The starting design is an antibody Fv directed at a T9SS type A sorting domain-containing protein from Ignavibacteriota.

Target sequence: MKSQTNFSLEQNYPNPFNPVTKISFHIPNVGDALYASATLGIYNILGELVTTLINQNLSAGKYEIEFDASNLTSGIYYYRLLTNNFTQTRKMLLVK

Starting design: VH: EVQLVESGGGLVQPGGSLRLSCAASGYTFSDYEINWVRQAPGKGLEWMGWILDDDSAAIYADSVKGRFTFSLDTSKSTAYLQMNSLRAEDTAVYYCARNDPPDSFDYWGQGTLVTVSS VL: DIQMTQSPSSLSASVGDRVTITCKASQNIYIFLAWYQQKPGKAPKALIYSASTLQSGVPYRFSGSGSGTDFTLTISSLQPEDFATYYCQQLYGMKYTFGQGTKVEIK

Backbone model:
Amino acid sequence: MKSQTNFSLEQNYPNPFNPVTKISFHIPNVGDALYASATLGIYNILGELVTTLINQNLSAGKYEIEFDASNLTSGIYYYRLLTNNFTQTRKMLLVK
Amino acid sequence: EVQLVESGGGLVQPGGSLRLSCAASGYTFSDYEINWVRQAPGKGLEWMGWILDDDSAAIYADSVKGRFTFSLDTSKSTAYLQMNSLRAEDTAVYYCARNDPPDSFDYWGQGTLVTVSS
Amino acid sequence: DIQMTQSPSSLSASVGDRVTITCKASQNIYIFLAWYQQKPGKAPKALIYSASTLQSGVPYRFSGSGSGTDFTLTISSLQPEDFATYYCQQLYGMKYTFGQGTKVEIK
């Protein structure tokens, strides 16, 4: 099985948020690879992609991404970190 | 040993309701996604959706949105599928499957047959 | 939604044949594609994940390739136990759609 204990996706802060929040995650060293392919996407409550915050190869490390939801309506959104070895989804609440 | 066991299938009239259960064992239930997949007789696999957590944060396929509801009872390591307003086209074998994303649905139940007929 | 289209819908082959099944996604799914084998009356069995990585316990005659939108499952030398229906599935987004299936039959 391919779940890696050193990957992480943190709960956004602040949450609830208005309209800016920070999303943090960790990419570990993955075997001999220098980089991990990573996608961080924002989805609405129907599971439809709203925007992509990250879509690139990333070196091992900790990352913090600012998300500005000024153009979105209040409600629940999901954010999902997707790599070859790890996926995690969390929800966040936009309250304008 | 990882096991998933569906139950609750049977014969139901159109417009009726039925609740399916998926009992999981042999792993830490909260570490994996549980997905529902159905297969009509002689047809292919149709992904139906999955649930994120106990408070009904779920993703549904368009074909079942509004009529079907997913839920979890993590204390019992069990997923539920509530089906309402059933139609003949809902006749299928219903599977639950464990997802170890981003990999695959690595364990499946044996399936439970739902027949919707007058 | 991401649609997955398999080709062919069915094929007939003999033991020892090389079999190739293709799967096309309606949009870029990178490598997030799995392959499954299903025999009549049984649940599907995972064969390949991440486009090309063999699931544990799957014979090496199975291989997968591709990325983006075009993917291939190859059985290098078909065995009697390989006559089954094969499905691809995308796991890129939050909706995990299947292809329509490819039935591999004995000639």
């Amino acid at each position: 099985m391919k779940s890696q204990t050193n990957f992480s996706l943190e709960q956004n802060y602040p949450n609830p948020f208005n309209p800016v929040t920070k999303i943090s995650f960790h990419i570990p060293n993955v075997g001999d690879a220098l980089y991990a392919s990573a996608t961080l996407g924002i989805y609405n409550i129907l599971g439809e992609l709203v925007t992509t915050l990250i879509n690139q190869n990333l070196s091992a490390g900790k990352y913090e991404i600012e998300f500005d939801a000024s153009n979105l309506t209040s409600g629940i959104y999901y954010y999902r970190l997707l790599t070859n070895n790890f996926t995690q989804t969390r929800k966040m609440l936009l309250v304008k | 040993e990882v096991q998933l066991v569906e139950s609750g299938g049977g014969l139901v009239q159109p417009g009726g309701s039925l609740r399916l259960s998926c009992a999981a064992s042999g792993y830490t239930f909260s570490d994996y996604e549980i997905n529902w997949v159905r297969q009509a007789p002689g047809k292919g696999l149709e992904w139906m959706g999955w649930i994120l957590d106990d408070d009904s944060a779920a993703i549904y396929a368009d074909s079942v949105k509004g009529r079907f509801t997913f839920s979890l009872d993590t204390s019992k390591s069990t997923a539920y599928l509530q089906m309402n307003s059933l139609r003949a086209e809902d006749t299928a074998v219903y599977y639950c499957a464990r997802n170890d994303p981003p990999d695959s649905f690595d364990y499946w139940g044996q399936g439970t047959l739902v027949t919707v007929s007058s | 939604d991401i649609q997955m289209t398999q080709s062919p819908s069915s094929l007939s082959a003999s033991v020892g044949d090389r079999v190739t099944i293709t799967c096309k996604a309606s949009q870029n799914i990178y490598i997030f594609l799995a392959w499954y084998q299903q025999k009549p009356g049984k649940a599907p069995k995972a064969l390949i994940y991440s486009a090309s990585t063999l699931q544990s316990g799957v014979p090496y005659r199975f291989s997968g390739s591709g990325s983006g939108t075009d993917f291939t499952l190859t059985i290098s030398s078909l065995q009697p136990e390989d006559f089954a229906t094969y499905y691809c599935q995308q796991l890129y987004g939050m909706k995990y759609t299947f292809g329509q299936g490819t039935k591999v039959e004995i000639k």

All structures and outcomes here come from computer models, and none has been checked in the laboratory. Numbering runs sequentially along each chain. Binder residues are marked VH or VL, and the rest belong to the target.

The Fv sits mainly across the target's strands. VH Glu33 and VH Asp55 form salt bridges with Arg80 and Lys91, and VL Tyr96 hydrogen-bonds to Arg80. VH Leu52, VH Ile59 and VL Met94 gather around Tyr78, while VL Phe32 and VL Tyr92 rest against Leu82. Each step alters the template, meaning the best design so far, and is judged against it.

## Step 1: VH position 33

Q: What's the binding outcome of VH E33L?

A: A large predicted reduction. VH Glu33 pairs with target Arg80, whereas leucine has neither a charge nor a hydrogen-bonding group to offer. The variant has no reliable pose, so we can only infer that this template misses a polar partner there. The starting design remains the template.

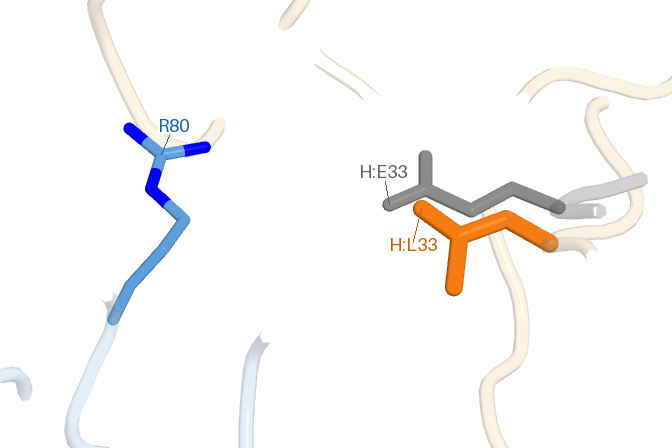
VH E33L beside target Arg80, with the old side chain in gray, the new one in orange and the target in blue. Only one of the repeated predictions is pictured each time, with dashes for its possible hydrogen bonds; some don't hold up in repeat predictions, and the text doesn't count them.

## Step 2: Across VL

Q: Would the VL F32L+Y49Q+G93Y+Y96W variant bind less well than the template?

A: Yes, far less well, the model predicts. In the template, VL Phe32 lies against target Leu82, Thr83 and Asn84, and VL Tyr96 hydrogen-bonds to Arg80. VL Tyr49 and VL Gly93 only graze Lys2 and Arg80, respectively. The replacements remove two rings and a hydroxyl near the target while adding bulk beside Arg80. No dependable pose emerges, and no single replacement can be blamed. None is kept.

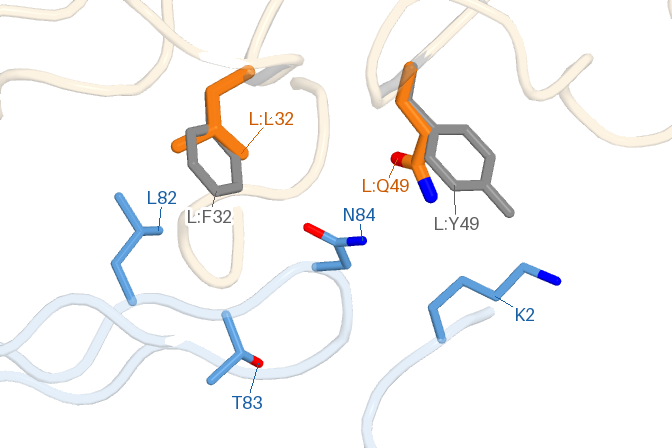
VL F32L and Y49Q near target Lys2, Leu82, Thr83 and Asn84, with the variant laid onto the template's pose.

## Step 3: VH 59 and 101, VL 32 and 94

Q: Any binding benefit from VH I59H+P101S with VL F32R+M94T?

A: None. The set is a large predicted liability. All four original residues make packing contacts: VH Ile59 with target Gly47 and Tyr78, VH Pro101 with Thr87, VL Phe32 around Leu82, and VL Met94 with Tyr43, Tyr78 and Arg80. Every replacement is more polar, which may suit these surfaces poorly, though the model cannot place the variant with confidence. The template stays.

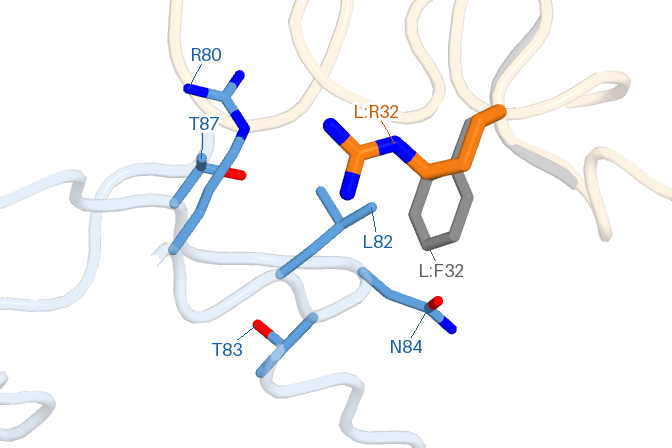
VL F32R near target Arg80, Leu82, Thr83, Asn84 and Thr87, with the variant laid onto the template's pose.

## Step 4: VH position 55

Q: What's the verdict on VH D55Y?

A: Unfavourable, with weaker predicted binding. VH Asp55 forms a salt bridge with target Lys91. Tyrosine instead lies against Arg90 and Lys91 and hydrogen-bonds to Gln11. It touches more of the target, but those contacts apparently do not repay the lost charge pairing on this basic patch. Aspartate is retained.

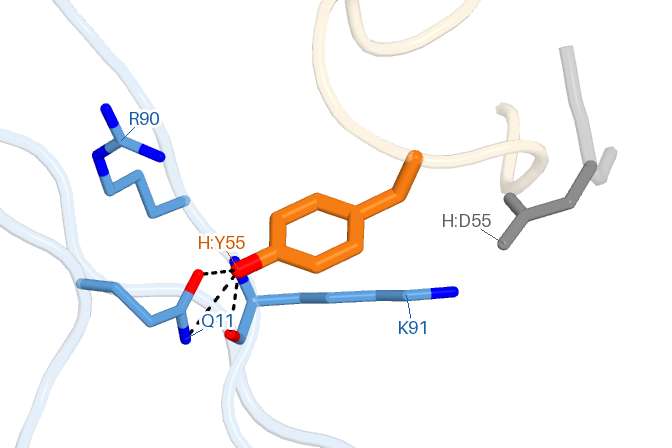
VH D55Y with target Gln11, Arg90 and Lys91, the old binder laid onto the new pose.

## Step 5: VH aspartates and VL 32

Q: Hypothetically, would VH D53N+D100E+D103Y with VL F32M make binding worse or better?

A: Much worse, by prediction. VH Asp53 has no steady contact, VH Asp100 brushes the target's first residues, and VH Asp103 rests on Lys2. The set removes two negative charges, along with the VL Phe32 ring that covers Leu82. Either loss could matter, but the variant's placement is too uncertain to tell. The template is unchanged.

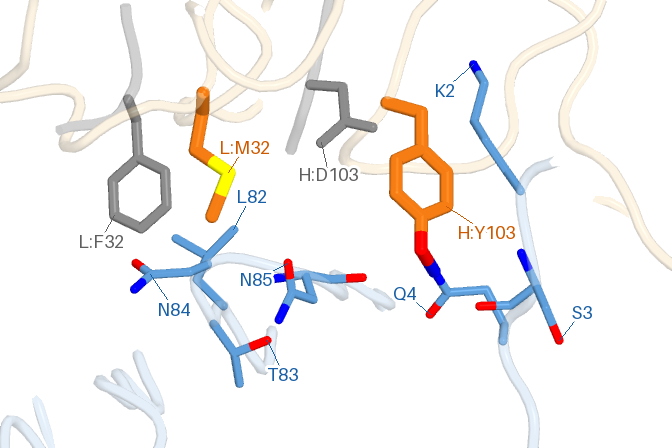
VL F32M and VH D103Y near target Lys2, Ser3, Gln4 and the stretch from Leu82 to Asn85.

## Step 6: VL position 94

Q: If the VL M94A variant were made, would it lose grip on the target?

A: Yes, its predicted grip loosens greatly. VL Met94 reaches target Tyr43, Tyr78 and Arg80, a group of large side chains that suits a nonpolar neighbour. Alanine gives no trustworthy pose, probably because a lone methyl group cannot fill that space. The replacement is dropped.

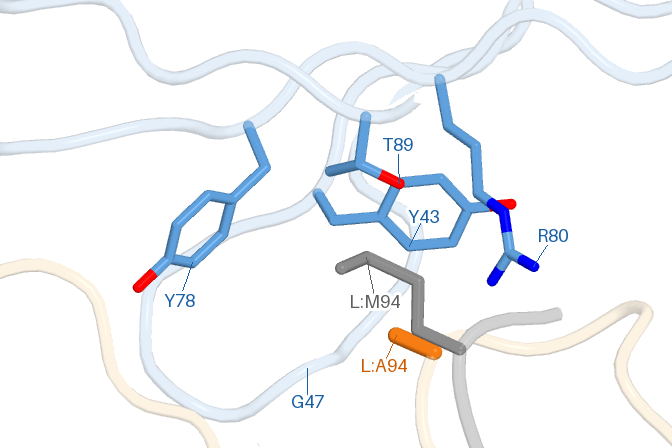
VL M94A among target Tyr43, Gly47, Tyr78, Arg80 and Thr89.

## Step 7: VH 100 and VL 32, 91 and 92

Q: What happens to binding with VH D100Y and VL F32L+L91R+Y92M?

A: It falls, according to the model. VL Phe32 and VL Tyr92 both lose the rings they lay against target Leu82. VH Asp100 has only glancing contacts to lose, and VL Leu91 has no steady ones, but an arginine there might repel Arg80. With no reliable pose, these remain possibilities. The template stands.

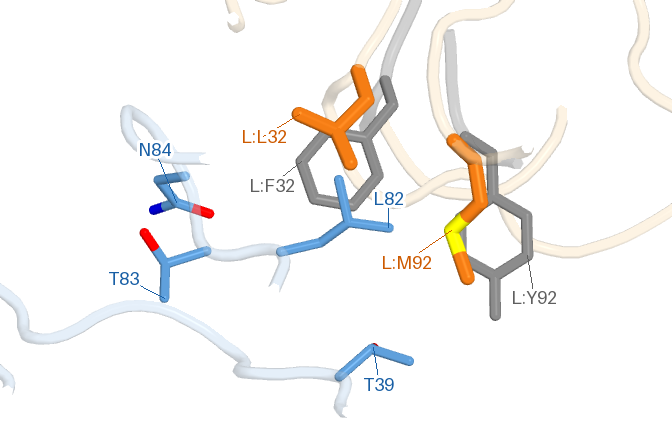
VL F32L and Y92M near target Thr39, Leu82, Thr83 and Asn84.

## Step 8: VL position 92

Q: Would the VL Y92G variant bind less well than the template?

A: Yes, the predicted loss is large. VL Tyr92 packs against target Leu82, and the glycine variant finds no convincing pose. Glycine removes the side chain and makes the backbone more flexible, so lost packing and a looser loop are both plausible causes. Tyrosine stays.

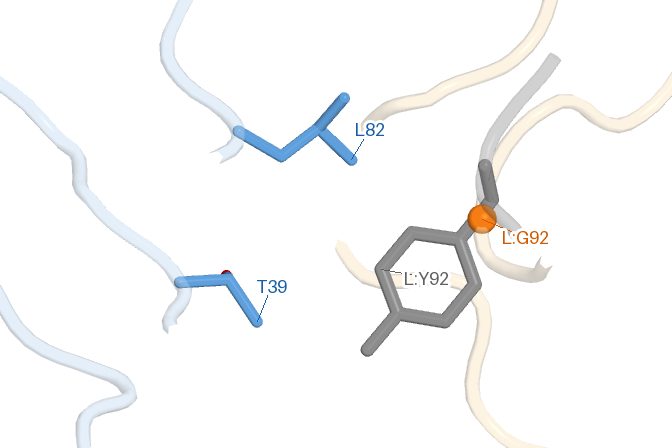
VL Y92G beside target Thr39 and Leu82.

## Step 9: An acid at VH 52

Q: Any binding benefit from VH L52E?

A: No, it is a predicted liability. VH Leu52 sits against target Tyr78 and Thr89. Glutamate might seem a match for nearby Lys91, but the model cannot settle on a pose. Burying a carboxylate against these uncharged residues is probably costly. Leucine is retained.

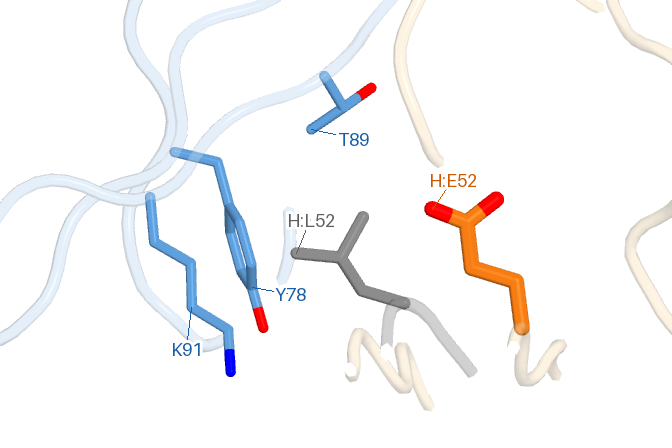
VH L52E near target Tyr78, Thr89 and Lys91.

## Step 10: A base at VH 52

Q: What's the verdict on VH L52R?

A: Strongly unfavourable, with much weaker predicted binding. The leucine contact with target Tyr78 and Thr89 again gives way to an uncertain pose. Since both charges do poorly, the position seems to prefer a nonpolar side chain. Arginine's length and possible repulsion from Lys91 may explain its larger penalty. The template stays.

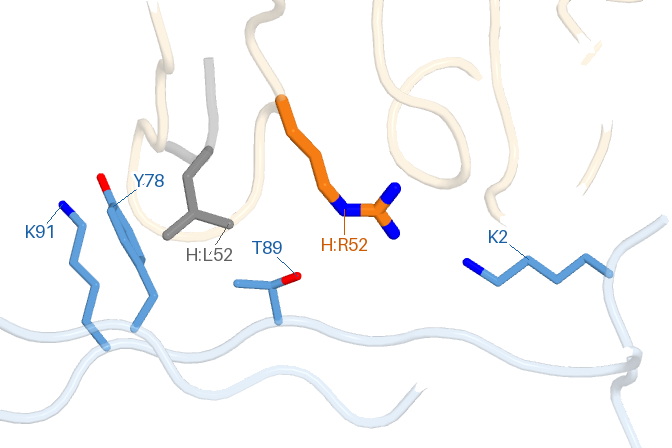
VH L52R near target Lys2, Tyr78, Thr89 and Lys91.

## Step 11: VL position 49

Q: Hypothetically, would VL Y49D make binding worse or better?

A: The prediction is far worse. VL Tyr49 is a framework residue that only skims target Lys2, and the aspartate variant has no dependable pose. So small a contact does not explain the result. The ring may support neighbouring binder loops, though that is a guess. The replacement is not kept.

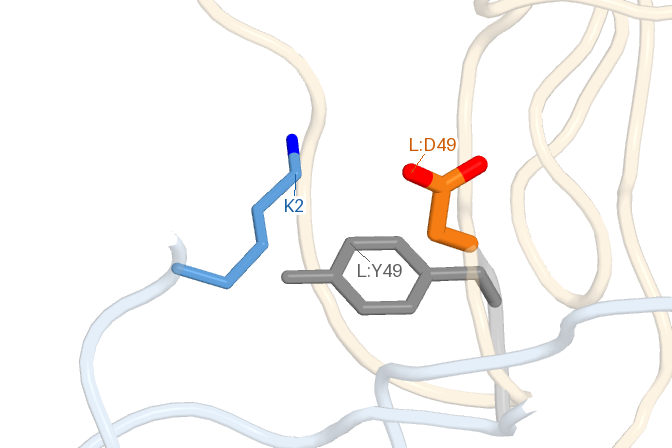
VL Y49D beside target Lys2.

## Step 12: VL position 91

Q: If the VL L91F variant were made, would it lose grip?

A: No, its grip is predicted to tighten. VL Leu91 has no steady target contact, while VL Phe91 hydrogen-bonds to Arg80 through its backbone. The ring cannot make that bond itself, so it probably acts by adjusting how the loops sit.

The backbones of VH Asp100 and VH Pro102 gain hydrogen bonds to target Lys2, and that of VH Pro101 gains one to Gln4. Meanwhile VH Pro101 leaves Thr87, VL Met94 leaves Arg80, and the VH Glu33 salt bridge disappears. That bridge is evidently dispensable in this arrangement, where VH Asp103 pairs with Arg80. This variant becomes the template.

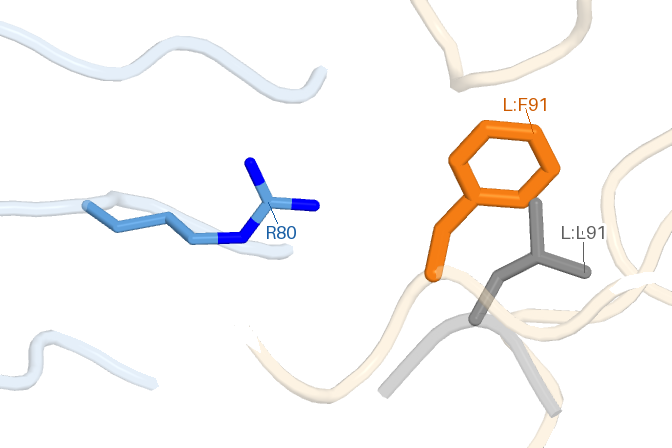
VL L91F beside target Arg80.

## Step 13: VH 53 and 102, VL 30 and 94

Q: What's the binding outcome of VH D53Q+P102I with VL Y30H+M94W?

A: A large reduction in predicted binding. In the new template, VH Asp53 forms a salt bridge with target Lys91, VH Pro102 contacts Lys2, Gln4 and Asn85, and VL Tyr30 hydrogen-bonds to Asn55. VL Met94 fits among Tyr43, Gly47, Tyr78 and Thr89. Glutamine gives up the charge, and tryptophan may be too bulky, but no reliable pose emerges and the effects cannot be separated. The template holds.

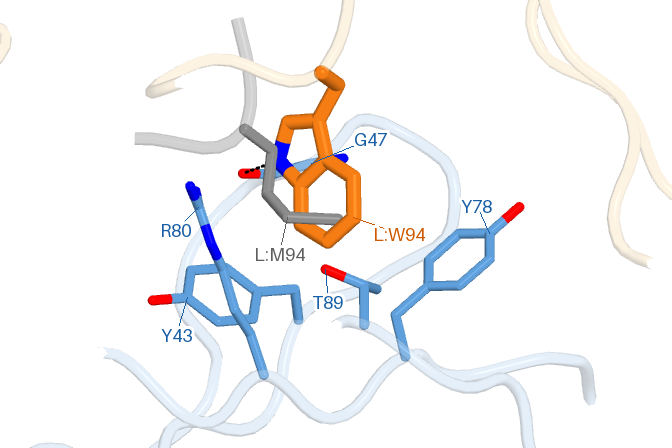
VL M94W among target Tyr43, Gly47, Tyr78, Arg80 and Thr89.

## Step 14: VH 53 and 104, VL 50 and 92

Q: Would VH D53E+S104V with VL S50G+Y92F bind less well than the template?

A: Yes, much less well in the model. VH Glu53 keeps the charge but not the bridge to target Lys91, and VH Val104 lacks the hydroxyl that bonded to Lys2. VL Gly50 loses a faint touch on Asn84, while VL Phe92 still meets Leu82. VH Ser56 gains contact with Lys91, but the VH backbone bonds to Lys2 and Gln4 vanish. The lost polar contacts are the likeliest cause. Nothing carries forward.

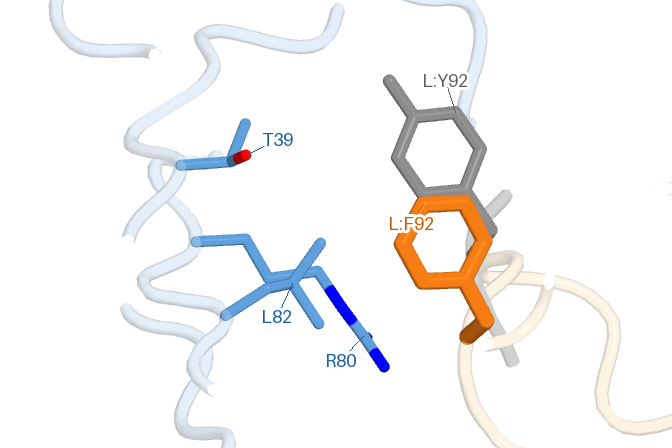
VL Y92F near target Thr39, Arg80 and Leu82.

## Step 15: VH 33 and 107, VL 30 and 92

Q: Any binding benefit from VH E33Y+Y107D with VL Y30K+Y92P?

A: None, and the predicted cost is large. VH Tyr33 turns a faint contact with target Thr89 into hydrogen bonds. VL Lys30 keeps the bond to Asn55 and adds Ser37, Thr39 and the Ala38 backbone. VL Pro92 still touches Leu82, and VH 107 stays clear of the target.

Elsewhere, VL Phe32 gains contact with Asn84 and the VL Gly93 backbone bonds to Arg80. However, VH Asp103 loses its bridge to Arg80, and the backbones of VH Pro101 and VH Pro102 release Gln4 and Lys2. Those losses may outweigh the new bonds. The template remains.

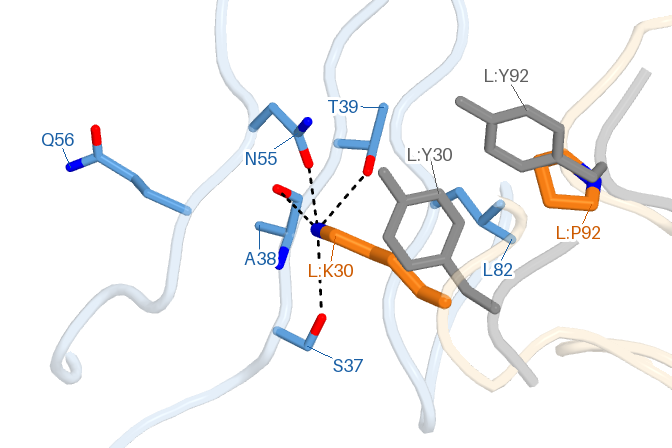
VL Y30K and Y92P near target Ser37, Ala38, Thr39, Asn55, Gln56 and Leu82.

## Step 16: VH 101 to 103 and VL 94

Q: What's the verdict on VH P101E+P102T+D103G with VL M94L?

A: Favourable: predicted binding improves. VH Glu101 gives up proline's bond to target Gln4, lies against Phe86 and pairs backbone to backbone with Thr87. Unlike proline, it has a backbone NH, which may help it meet the strand. VH Gly103 gives up the Arg80 salt bridge and bonds to Thr87 through its backbone. VH Thr102 only brushes Asn85 and Thr87, and the loop's bonds to Lys2 are lost.

VL Leu94 keeps methionine's contacts with Tyr43, Gly47 and Tyr78, trading Thr89 for Arg80. VH Asp54 gains a bridge to Lys91, VH Ile59 reaches Leu46, and VL Phe91 meets Leu82, while VL Phe32 leaves Thr87. The gain belongs to the set as a whole, and all four replacements are kept.

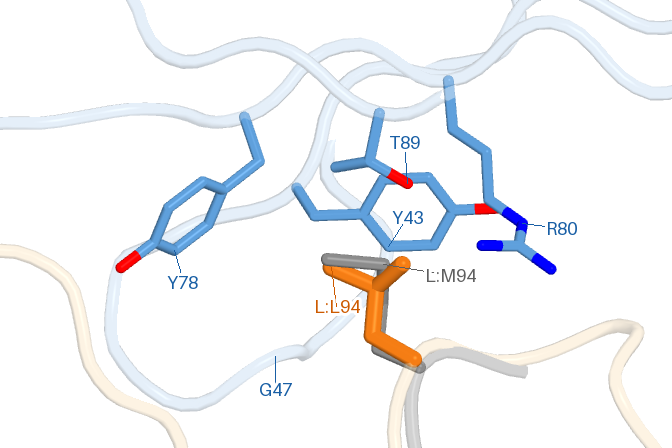
VL M94L among target Tyr43, Gly47, Tyr78, Arg80 and Thr89.

## What this target wants

The best design carries VH P101E+P102T+D103G and VL L91F+M94L. It is predicted to bind far better than the start, with moderate confidence in the modelled interface.

Final design: VH: EVQLVESGGGLVQPGGSLRLSCAASGYTFSDYEINWVRQAPGKGLEWMGWILDDDSAAIYADSVKGRFTFSLDTSKSTAYLQMNSLRAEDTAVYYCARNDETGSFDYWGQGTLVTVSS VL: DIQMTQSPSSLSASVGDRVTITCKASQNIYIFLAWYQQKPGKAPKALIYSASTLQSGVPYRFSGSGSGTDFTLTISSLQPEDFATYYCQQFYGLKYTFGQGTKVEIK

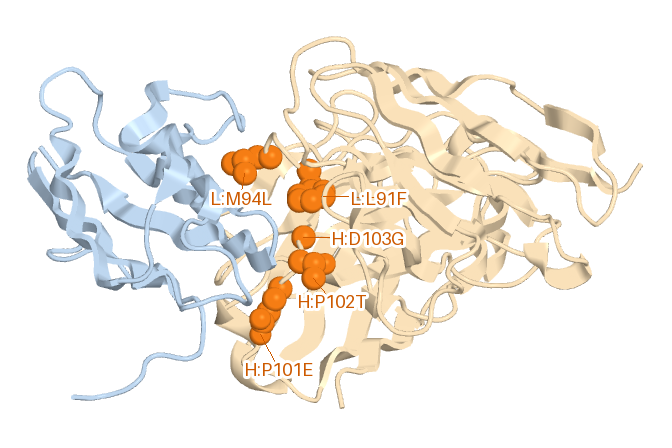
The final complex, with the target in pale blue, the binder in pale orange and the side chains that differ from the start as orange spheres.

The predictions favour nonpolar cover around target Tyr78 and Leu82. Around Tyr78 and neighbouring Thr89, that means leucine at VH 52 and a medium-sized side chain, methionine or leucine, at VL 94. Leu82 is met by aromatic rings at VL 32, 91 and 92, and phenylalanine at VL 91 is the one improvement shown in isolation.

They also favour acids facing target Arg90 and Lys91, supplied in the final design by VH Asp31, Asp53 and Asp54. Arg80 takes hydrogen bonds from VL Tyr96 and the VL Phe91 backbone, while VH 101 and 103 offer backbone bonds to Thr87.

The models argue against a charge at VH 52, leucine at VH 33, tyrosine at VH 55, aspartate at VL 49, and very small residues at VL 92 or 94. Extra contacts alone do not ensure better predicted binding, especially when they displace a well-placed charge pair.